# A minibinder on the helical surface of RecX

The target is the regulatory protein RecX from Flavobacteriaceae: MSKEFPTIKEAIQKLEYFCAYQERCHQEVVSKLLDLRMTTIEIDEILVYLITNNFLNEERFACAFARGKHRMKHWGKIRIVNELKCRGISKYNIDKALQEISDEEYCQTFDNIANKNWLSITEKNKLKKRQKFCDYLLRRGFESQLVYEKVKELESQSI

The starting binder has 65 residues: MSLSEAVAEAIAAMKALAEQVKRAIEENPEMSAREKRYLKDYVQYRALQFNDGLEDIEEREEEEQ

Backbone model:
């Protein structure tokens, strides 16, 4: 019977490139190896190899994730934390990842996107405008206290 | 229904479906603990990929405005 799936050696080579292309979490690597039809024993062996040879590092992944999502997609910390949790990232590595975002950088990003979003809402009804603003920022993962204080500030400036 | 509303509903539905499948995996008496772990990771990651793709569609529409 002809072989349609890679050998363990071929899978290792594929995963080396996969990890070199960008940082990966363990969950993503497992998913890739299951697609390649590796057995649970082979997955264990390949994971150990990738970690031991520094192709795979969940701290590096978590830090790159937090930097990228905050700087490029303007996600708040709640969403970054939740998305890292969904990927099985440890609390220790999540805490490390959040250190990539200084308080000054975080506040500046929040203020910039909050001000821009407020000005872009065409809704005439004040309650609906407030709801659209809050929904937008809460969905991006900014803390509710921060969002509600900001909307009160912006509404007071519109009098 | 707006694109934004449709994306949000689809993301929520996918999360619920993934949890349902992960529960069925956990409750399967014929699977080893290791098989359960890896298959739950697979289901979770596939759901995350799907949701990421939907958010990318919404983002591209915003950039085209």
């Amino acid at each position: 019977m002809s072989k349609e799936f890679p050998t363990i050696k071929e899978a290792i080579q594929k995963l080396e490139y996969f990890c070199a292309y960008q940082e990966r979490c363990h969950q993503e690597v497992v998913s890739k190896l299951l697609d390649l039809r590796m057995t649970t024993i082979e997955i264990d062996e390949i994971l150990v190899y990738l970690i031991t040879n520094n192709f795979l590092n969940e701290e590096r992944f978590a830090c790159a994730f937090a930097r990228g999502k905050h700087r490029m997609k303007h996600w708040g910390k709640i969403r970054i934390v939740n998305e890292l949790k969904c990927r099985g990232i440890s609390k220790y590595n999540i805490d490390k990842a959040l250190q990539e975002i200084s308080d000054e950088e975080y506040c500046q990003t929040f203020d910039n996107i909050a001000n821009k979003n407020w000005l872009s809402i065409t809704e005439k009804n004040k309650l609906k405008k407030r709801q659209k603003f809050c929904d937008y920022l809460l969905r991006r993962g900014f803390e509710s206290q921060l969002v509600y204080e900001k909307v009160k500030e912006l509404e007071s400036q519109s009098i | 229904m707006s694109l934004s509303e449709a994306v949000a509903e689809a993301i929520a539905a996918m999360k619920a479906l993934a949890e349902q499948v992960k529960r069925a995996i956990e409750e399967n008496p014929e699977m080893s603990a290791r098989e359960k772990r890896y298959l739950k990771d697979y289901v979770q990651y596939r759901a995350l990929q799907f949701n990421d793709g939907l958010e990318d569609i919404e983002e591209r529409e915003e950039e085209e405005q």

The binder lays its second helix across a helical surface of RecX. One end of the site offers the target's nonpolar Val30, Leu34, Ile43 and Leu47, bordered by its acidic Asp35 and Asp44. The target's Gln27, Glu28 and Ser31 occupy the middle, and beyond its Cys86 lies a basic region containing Lys73, Arg79 and Arg87.

All structures and effects here come from comparing predicted complexes, and none is measured. Each mutant is built on the baseline, the best design up to that point, and compared with it.

## The aromatic face of helix 2

The R34K/Y38Q mutant's affinity is estimated to be lower than the baseline's. In the starting binder, Arg34 forms a salt bridge with target Asp44, while Tyr38 hydrogen-bonds to that aspartate and rests against target Val30, Thr40, Ile43 and Leu47. The mutant docks differently, with Lys34 beside the like-charged target Arg60 and Gln38 against target Ile51 and Asn57. The original contacts may be what holds the helix in position.

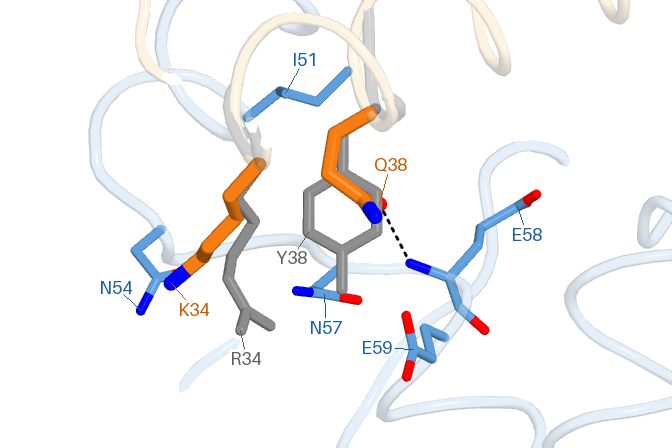
R34K and Y38Q near target Ile51, Asn54, Asn57 and Glu58, with the old binder laid onto the new pose, old side chains gray, new ones orange and target residues blue. Each close-up shows one of several predicted models, with close polar atoms joined by dashes; the text goes by what most predictions agree on, which may be fewer bonds.

If Y38E and D41E are introduced, binding is predicted to weaken sharply. No reliable complex emerges, so only the old contacts offer clues. Binder Asp41 normally lies against target Gln27, and glutamate merely lengthens it. Glu38 is the likelier problem, since it would bring negative charge to a largely nonpolar patch beside target Asp44.

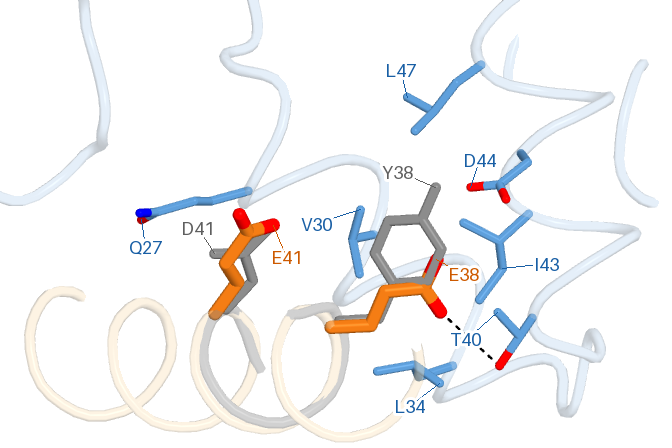
Y38E and D41E with target Gln27, Val30, Thr40, Ile43, Asp44 and Leu47.

The Y45F/L48F change seems to hurt predicted binding. Binder Phe45 still covers target Gln27, Glu28 and Ser31, but lacks the hydroxyl that bonded to Glu28. Binder Phe48 meets target Cys86 and Arg87 as leucine did, yet the nearby salt bridge from binder Asp52 to Arg87 disappears. A bulky ring at 48 may disturb that pairing.

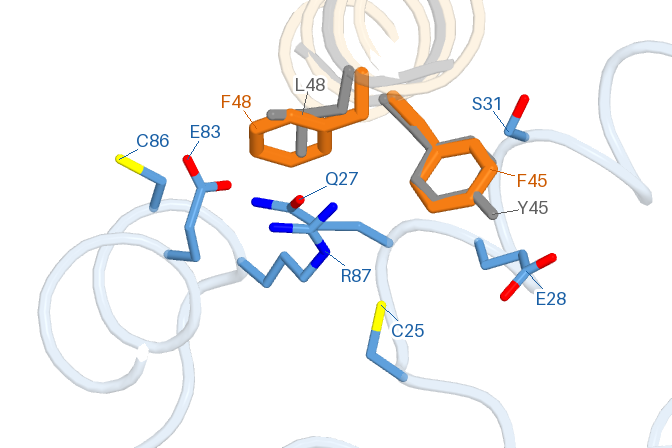
Y45F and L48F with target Gln27, Glu28, Ser31, Cys86 and Arg87.

## The acidic stretch of helix 2

With Q44Y and E55M on the binder, computed binding falls far below the baseline. Binder Gln44 only brushes target Gln27 and Cys86, and tyrosine finds no lasting contact. Binder Glu55 has a salt bridge to target Arg79, whereas neutral methionine just grazes Arg79 and Arg139. Losing the charge pair is a plausible cause, though binder Tyr45 also loses touch with target Gln27.

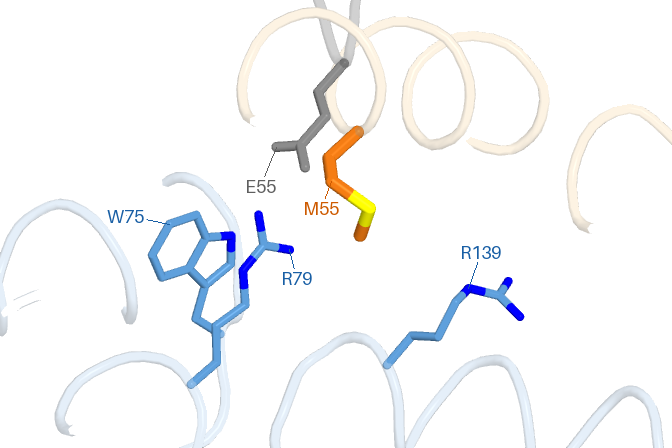
E55M with target Trp75, Arg79 and Arg139.

One would expect the E35K/D52N mutant to bind much more weakly than the baseline. Binder position 35 only skims target Thr40, before and after. Binder Asn52 keeps the shape of aspartate without its charge, so it escapes the like-charged target Glu83 but gives up the salt bridge to target Arg87. That looks like a poor trade, and binder Tyr45 also loses contacts with target Gln27 and Glu28.

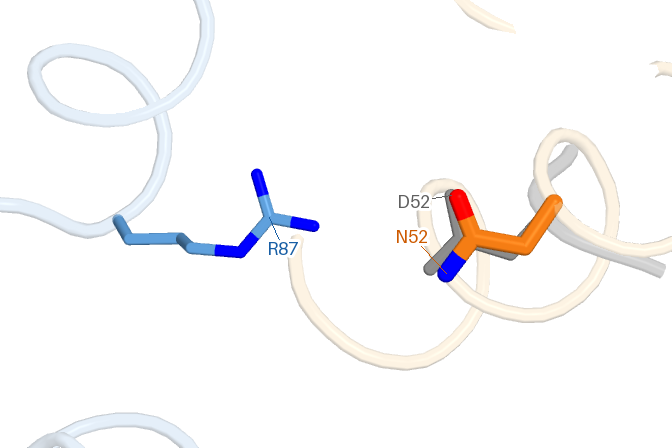
D52N with target Arg87.

## The middle of helix 2 and its flanks

Y45Q with R46K is likely an improvement in predicted binding. Binder Gln45 covers target Gln27, Glu28 and Ser31 without tyrosine's hydrogen bond to Glu28, so that bond appears dispensable. Binder Lys46 preserves the salt bridge to target Asp35, and binder Asp41 now reaches target Val30. A slimmer polar side chain at 45 may help the helix settle, but neither substitution can be credited alone. Both enter the baseline.

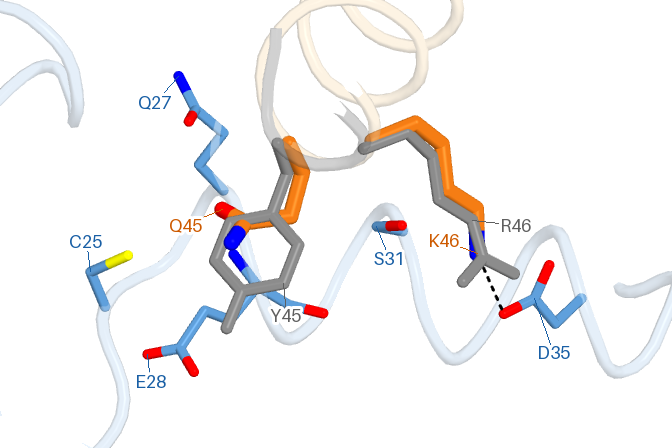
Y45Q and R46K with target Gln27, Glu28, Ser31 and Asp35.

The D52F/E59S mutant's affinity is estimated to be far below the baseline's. It yields no trustworthy docking arrangement. Phenylalanine cannot replace binder Asp52's salt bridge to target Arg87, and serine is probably too short to follow binder Glu59 to target Lys73. As with D52N, removing acid from this stretch accompanies a large predicted loss.

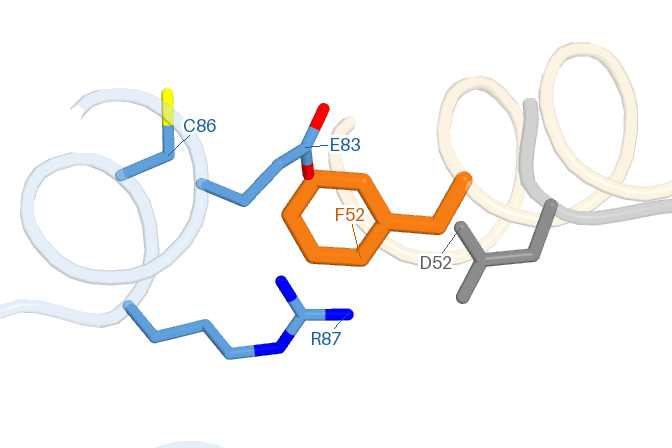
D52F with target Glu83, Cys86 and Arg87.

If S4N and Y38W are introduced, binding is expected to weaken greatly. Binder Ser4, in the first helix, has only a glancing contact with target Arg139, which asparagine loses. Binder Trp38 still lies against target Val30, Thr40, Ile43 and Leu47, but no longer touches or hydrogen-bonds to Asp44. The binder's Arg34 and Asp41 also lose some packing. A large aromatic ring alone therefore seems insufficient here.

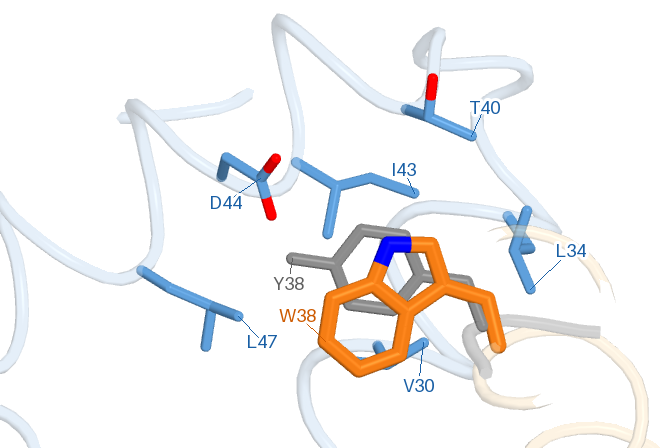
Y38W with target Val30, Thr40, Ile43, Asp44 and Leu47.

The Y42L/E62V change seems to hurt predicted binding badly, leaving the binder's placement uncertain. In the baseline, binder Tyr42 rests on target Ser31 and Leu34 and hydrogen-bonds to Asp35, while binder Glu62 pairs with target Arg140. Leucine and valine cannot make those polar interactions, and either loss could be responsible.

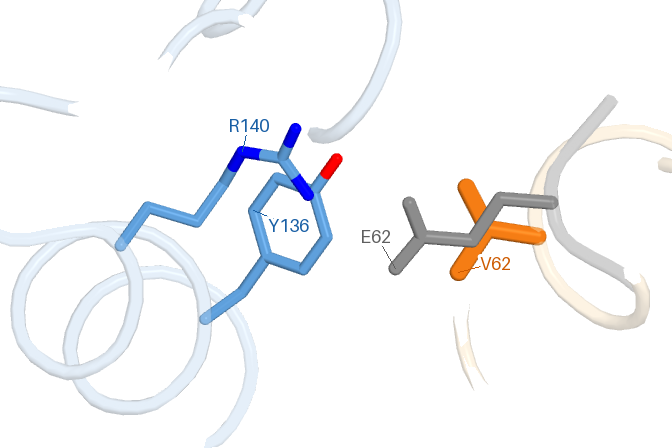
E62V laid onto the earlier pose, with target Tyr136 and Arg140.

## Around binder positions 41 and 48

With L39F and D41F on the binder, computed binding stays about level with the baseline. Binder Leu39 hardly reaches target Leu34, whereas phenylalanine lies against both Leu34 and Thr40. Binder Phe41 meets target Gln27 and Val30, just as aspartate does. The added nonpolar contact brings no clear gain, and the baseline stays.

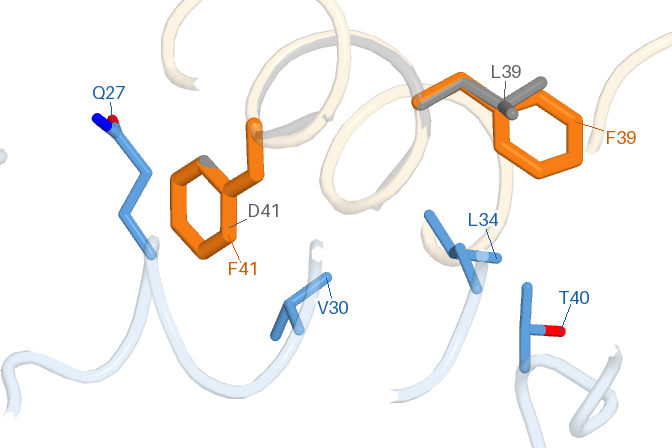
L39F and D41F with target Gln27, Val30, Leu34 and Thr40.

One would expect the L48I/Q49E mutant to bind more tightly than the baseline. Binder Ile48 keeps leucine's contacts with target Cys86 and Arg87, and binder position 49 has no steady partner before or after. The contacts do not explain the gain. Isoleucine's branching might fit better, or the added negative charge might suit the target's basic region. Both substitutions are carried forward.

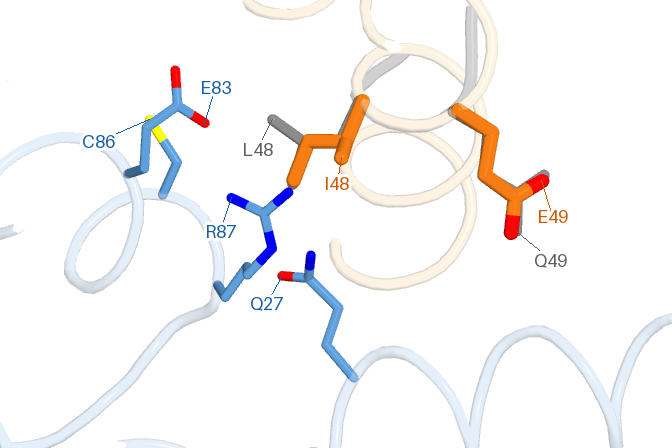
L48I and Q49E with target Gln27, Glu83, Cys86 and Arg87.

Y38S with I48A is likely a major setback for predicted binding, and no dependable complex forms. Serine retains a hydroxyl but lacks the ring that spans target Val30, Ile43 and Leu47. Alanine offers much less surface to target Cys86 and Arg87. Shrinking both side chains probably removes too much packing.

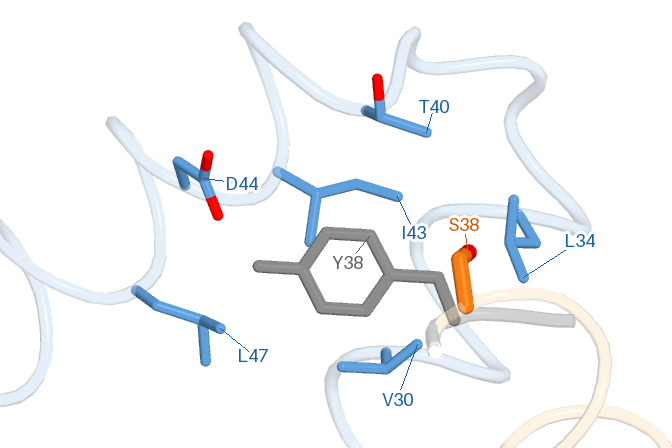
Y38S laid onto the earlier pose, with target Val30, Thr40, Ile43, Asp44 and Leu47.

The I11K/D41I mutant's affinity is estimated to be close to the baseline's. Binder Ile11 has no regular target contact, and lysine brings a positive charge near target Arg79. Binder Ile41 keeps the contacts with target Gln27 and Val30, and binder Tyr42 adds packing against target Asp35. These effects may be small or may cancel, and neither substitution is kept.

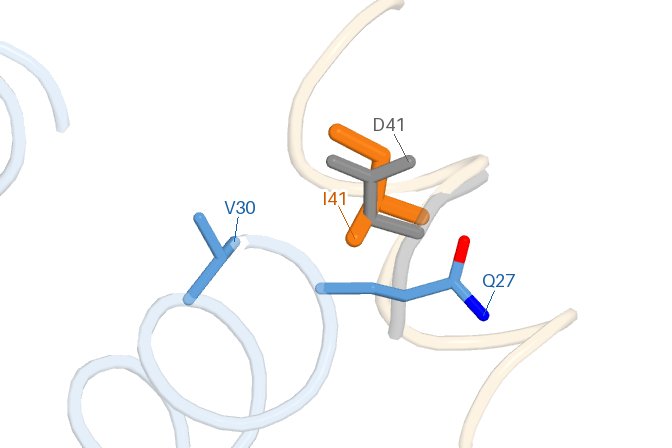
D41I with target Gln27 and Val30.

## The edges of the interface

If D41I and E59D are introduced, binding is predicted to stay about the same. Binder Ile41 again meets target Gln27 and Val30. Binder Asp59 loses glutamate's packing against target Lys73 but preserves the salt bridge, suggesting that charge matters more than length there. The binder's Arg34 and Tyr38 shed a little packing without evident cost. The baseline is unchanged.

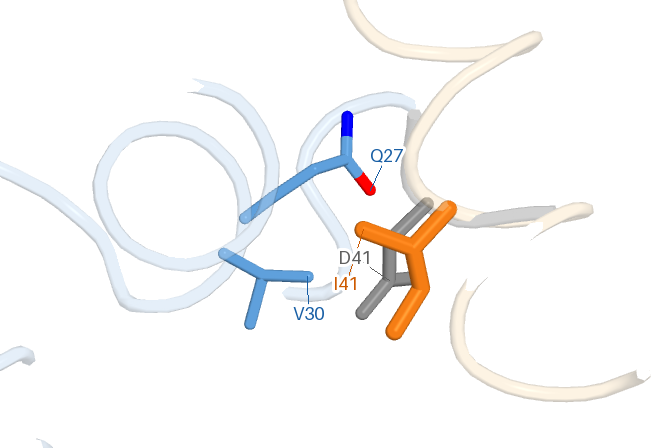
D41I with target Gln27 and Val30.

The E35D/E55D change seems to do little to predicted binding. Binder Asp35 turns a faint contact with target Thr40 into a hydrogen bond, and binder Asp55 still pairs with target Arg79. Set beside the mutant carrying E55M, this suggests that position 55 needs an acid but tolerates either length. This pair is not retained.

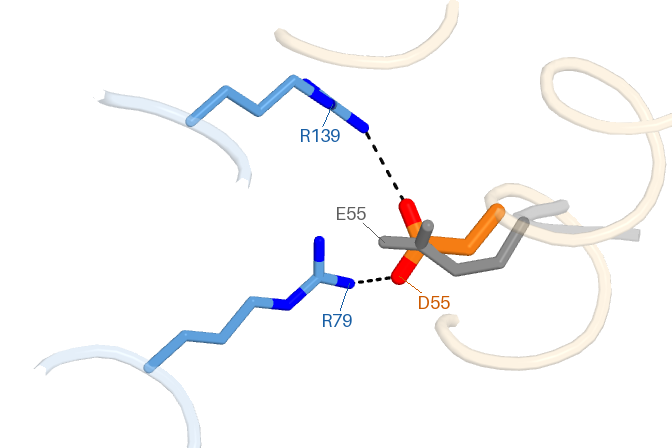
E55D with target Arg79 and Arg139.

## Binder positions 38, 45 and 46

With Y38Q and Q45Y on the binder, computed binding drops steeply, and the complex cannot be modelled with confidence. Binder Gln45, which in the current baseline hydrogen-bonds to target Gln27, reverts to the starting tyrosine. Since the starting design docks with Tyr45, suspicion falls mainly on position 38, where glutamine cannot cover the target's nonpolar patch as the ring does.

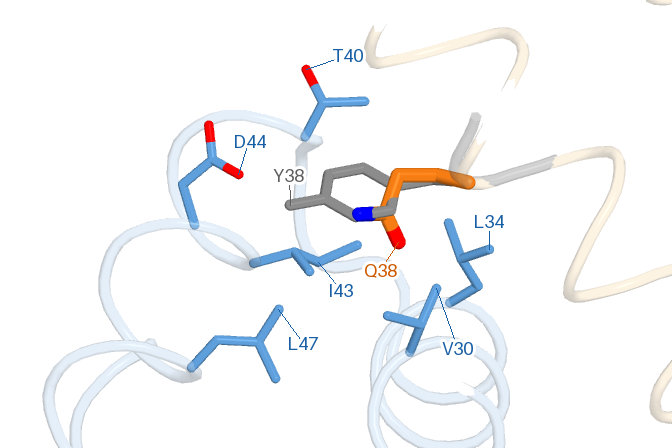
Y38Q laid onto the earlier pose, with target Val30, Thr40, Ile43, Asp44 and Leu47.

One would expect the Q45R/K46R mutant to bind far more weakly than the baseline. It too has no well-defined binding mode. Arginine at binder position 46 pairs with target Asp35 in the starting design, so Arg45 is the likelier cause. Although target Glu28 offers an opposite charge, the long side chain may fit poorly where glutamine meets target Gln27 and Ser31.

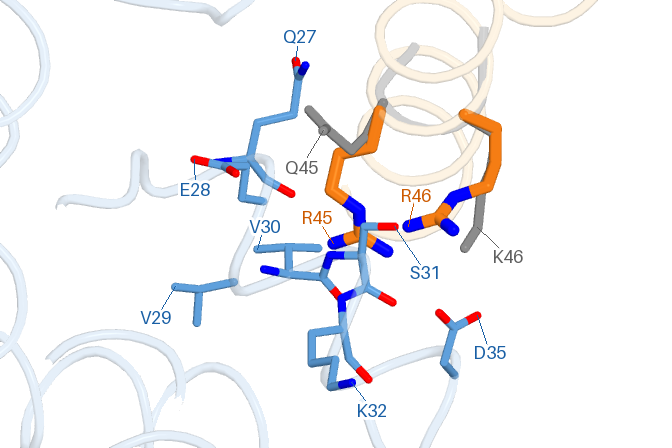
Q45R and K46R laid onto the earlier pose, with target Gln27, Glu28, Ser31 and Asp35.

## The interface as a whole

The best design carries Y45Q, R46K, L48I and Q49E: MSLSEAVAEAIAAMKALAEQVKRAIEENPEMSAREKRYLKDYVQQKAIEFNDGLEDIEEREEEEQ

Its interface is modelled with confidence, and its predicted binding is far better than the starting binder's.

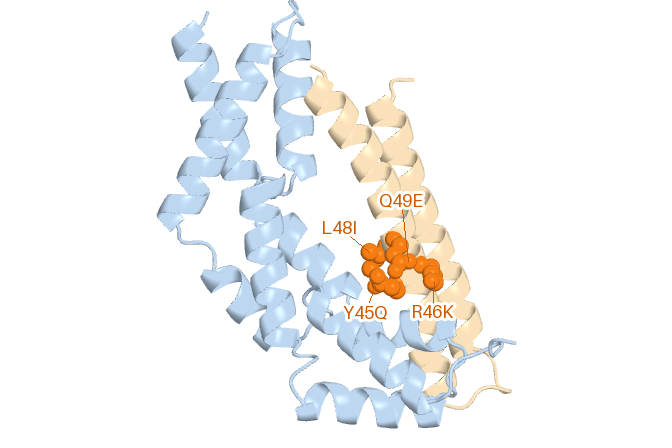
The whole final complex, with the target pale blue, the binder pale orange and side chains that differ from the start as orange spheres.

Because the substitutions come in pairs, preferences at single positions remain inferences. The predictions favor one helix with basic residues facing the target's acids at one end and acidic residues facing its basic region at the other. Binder Arg34 and Arg37 pair with target Asp44, and binder Lys46 with target Asp35. Binder Asp52, Glu55, Glu58 and Glu59 meet target Arg87, Arg79, Arg139 and Lys73, respectively. Aspartate appears acceptable at 55 and 59.

For packing, the predictions favor tyrosine at binder position 38, where it both covers the nonpolar patch and bonds to target Asp44. Binder Tyr42 plays a similar double role at target Leu34 and Asp35. Glutamine suits binder position 45, beside target Gln27, and a medium-sized aliphatic side chain suits 48, against target Cys86 and Arg87, with isoleucine and neighboring Glu49 the favored combination. Binder position 41 accepts aspartate, isoleucine or phenylalanine.

The changes to avoid, as far as these predictions go, are replacing Tyr38 or Tyr42, removing the acids that face the basic region, putting arginine at 45, and making position 48 either tiny or aromatic.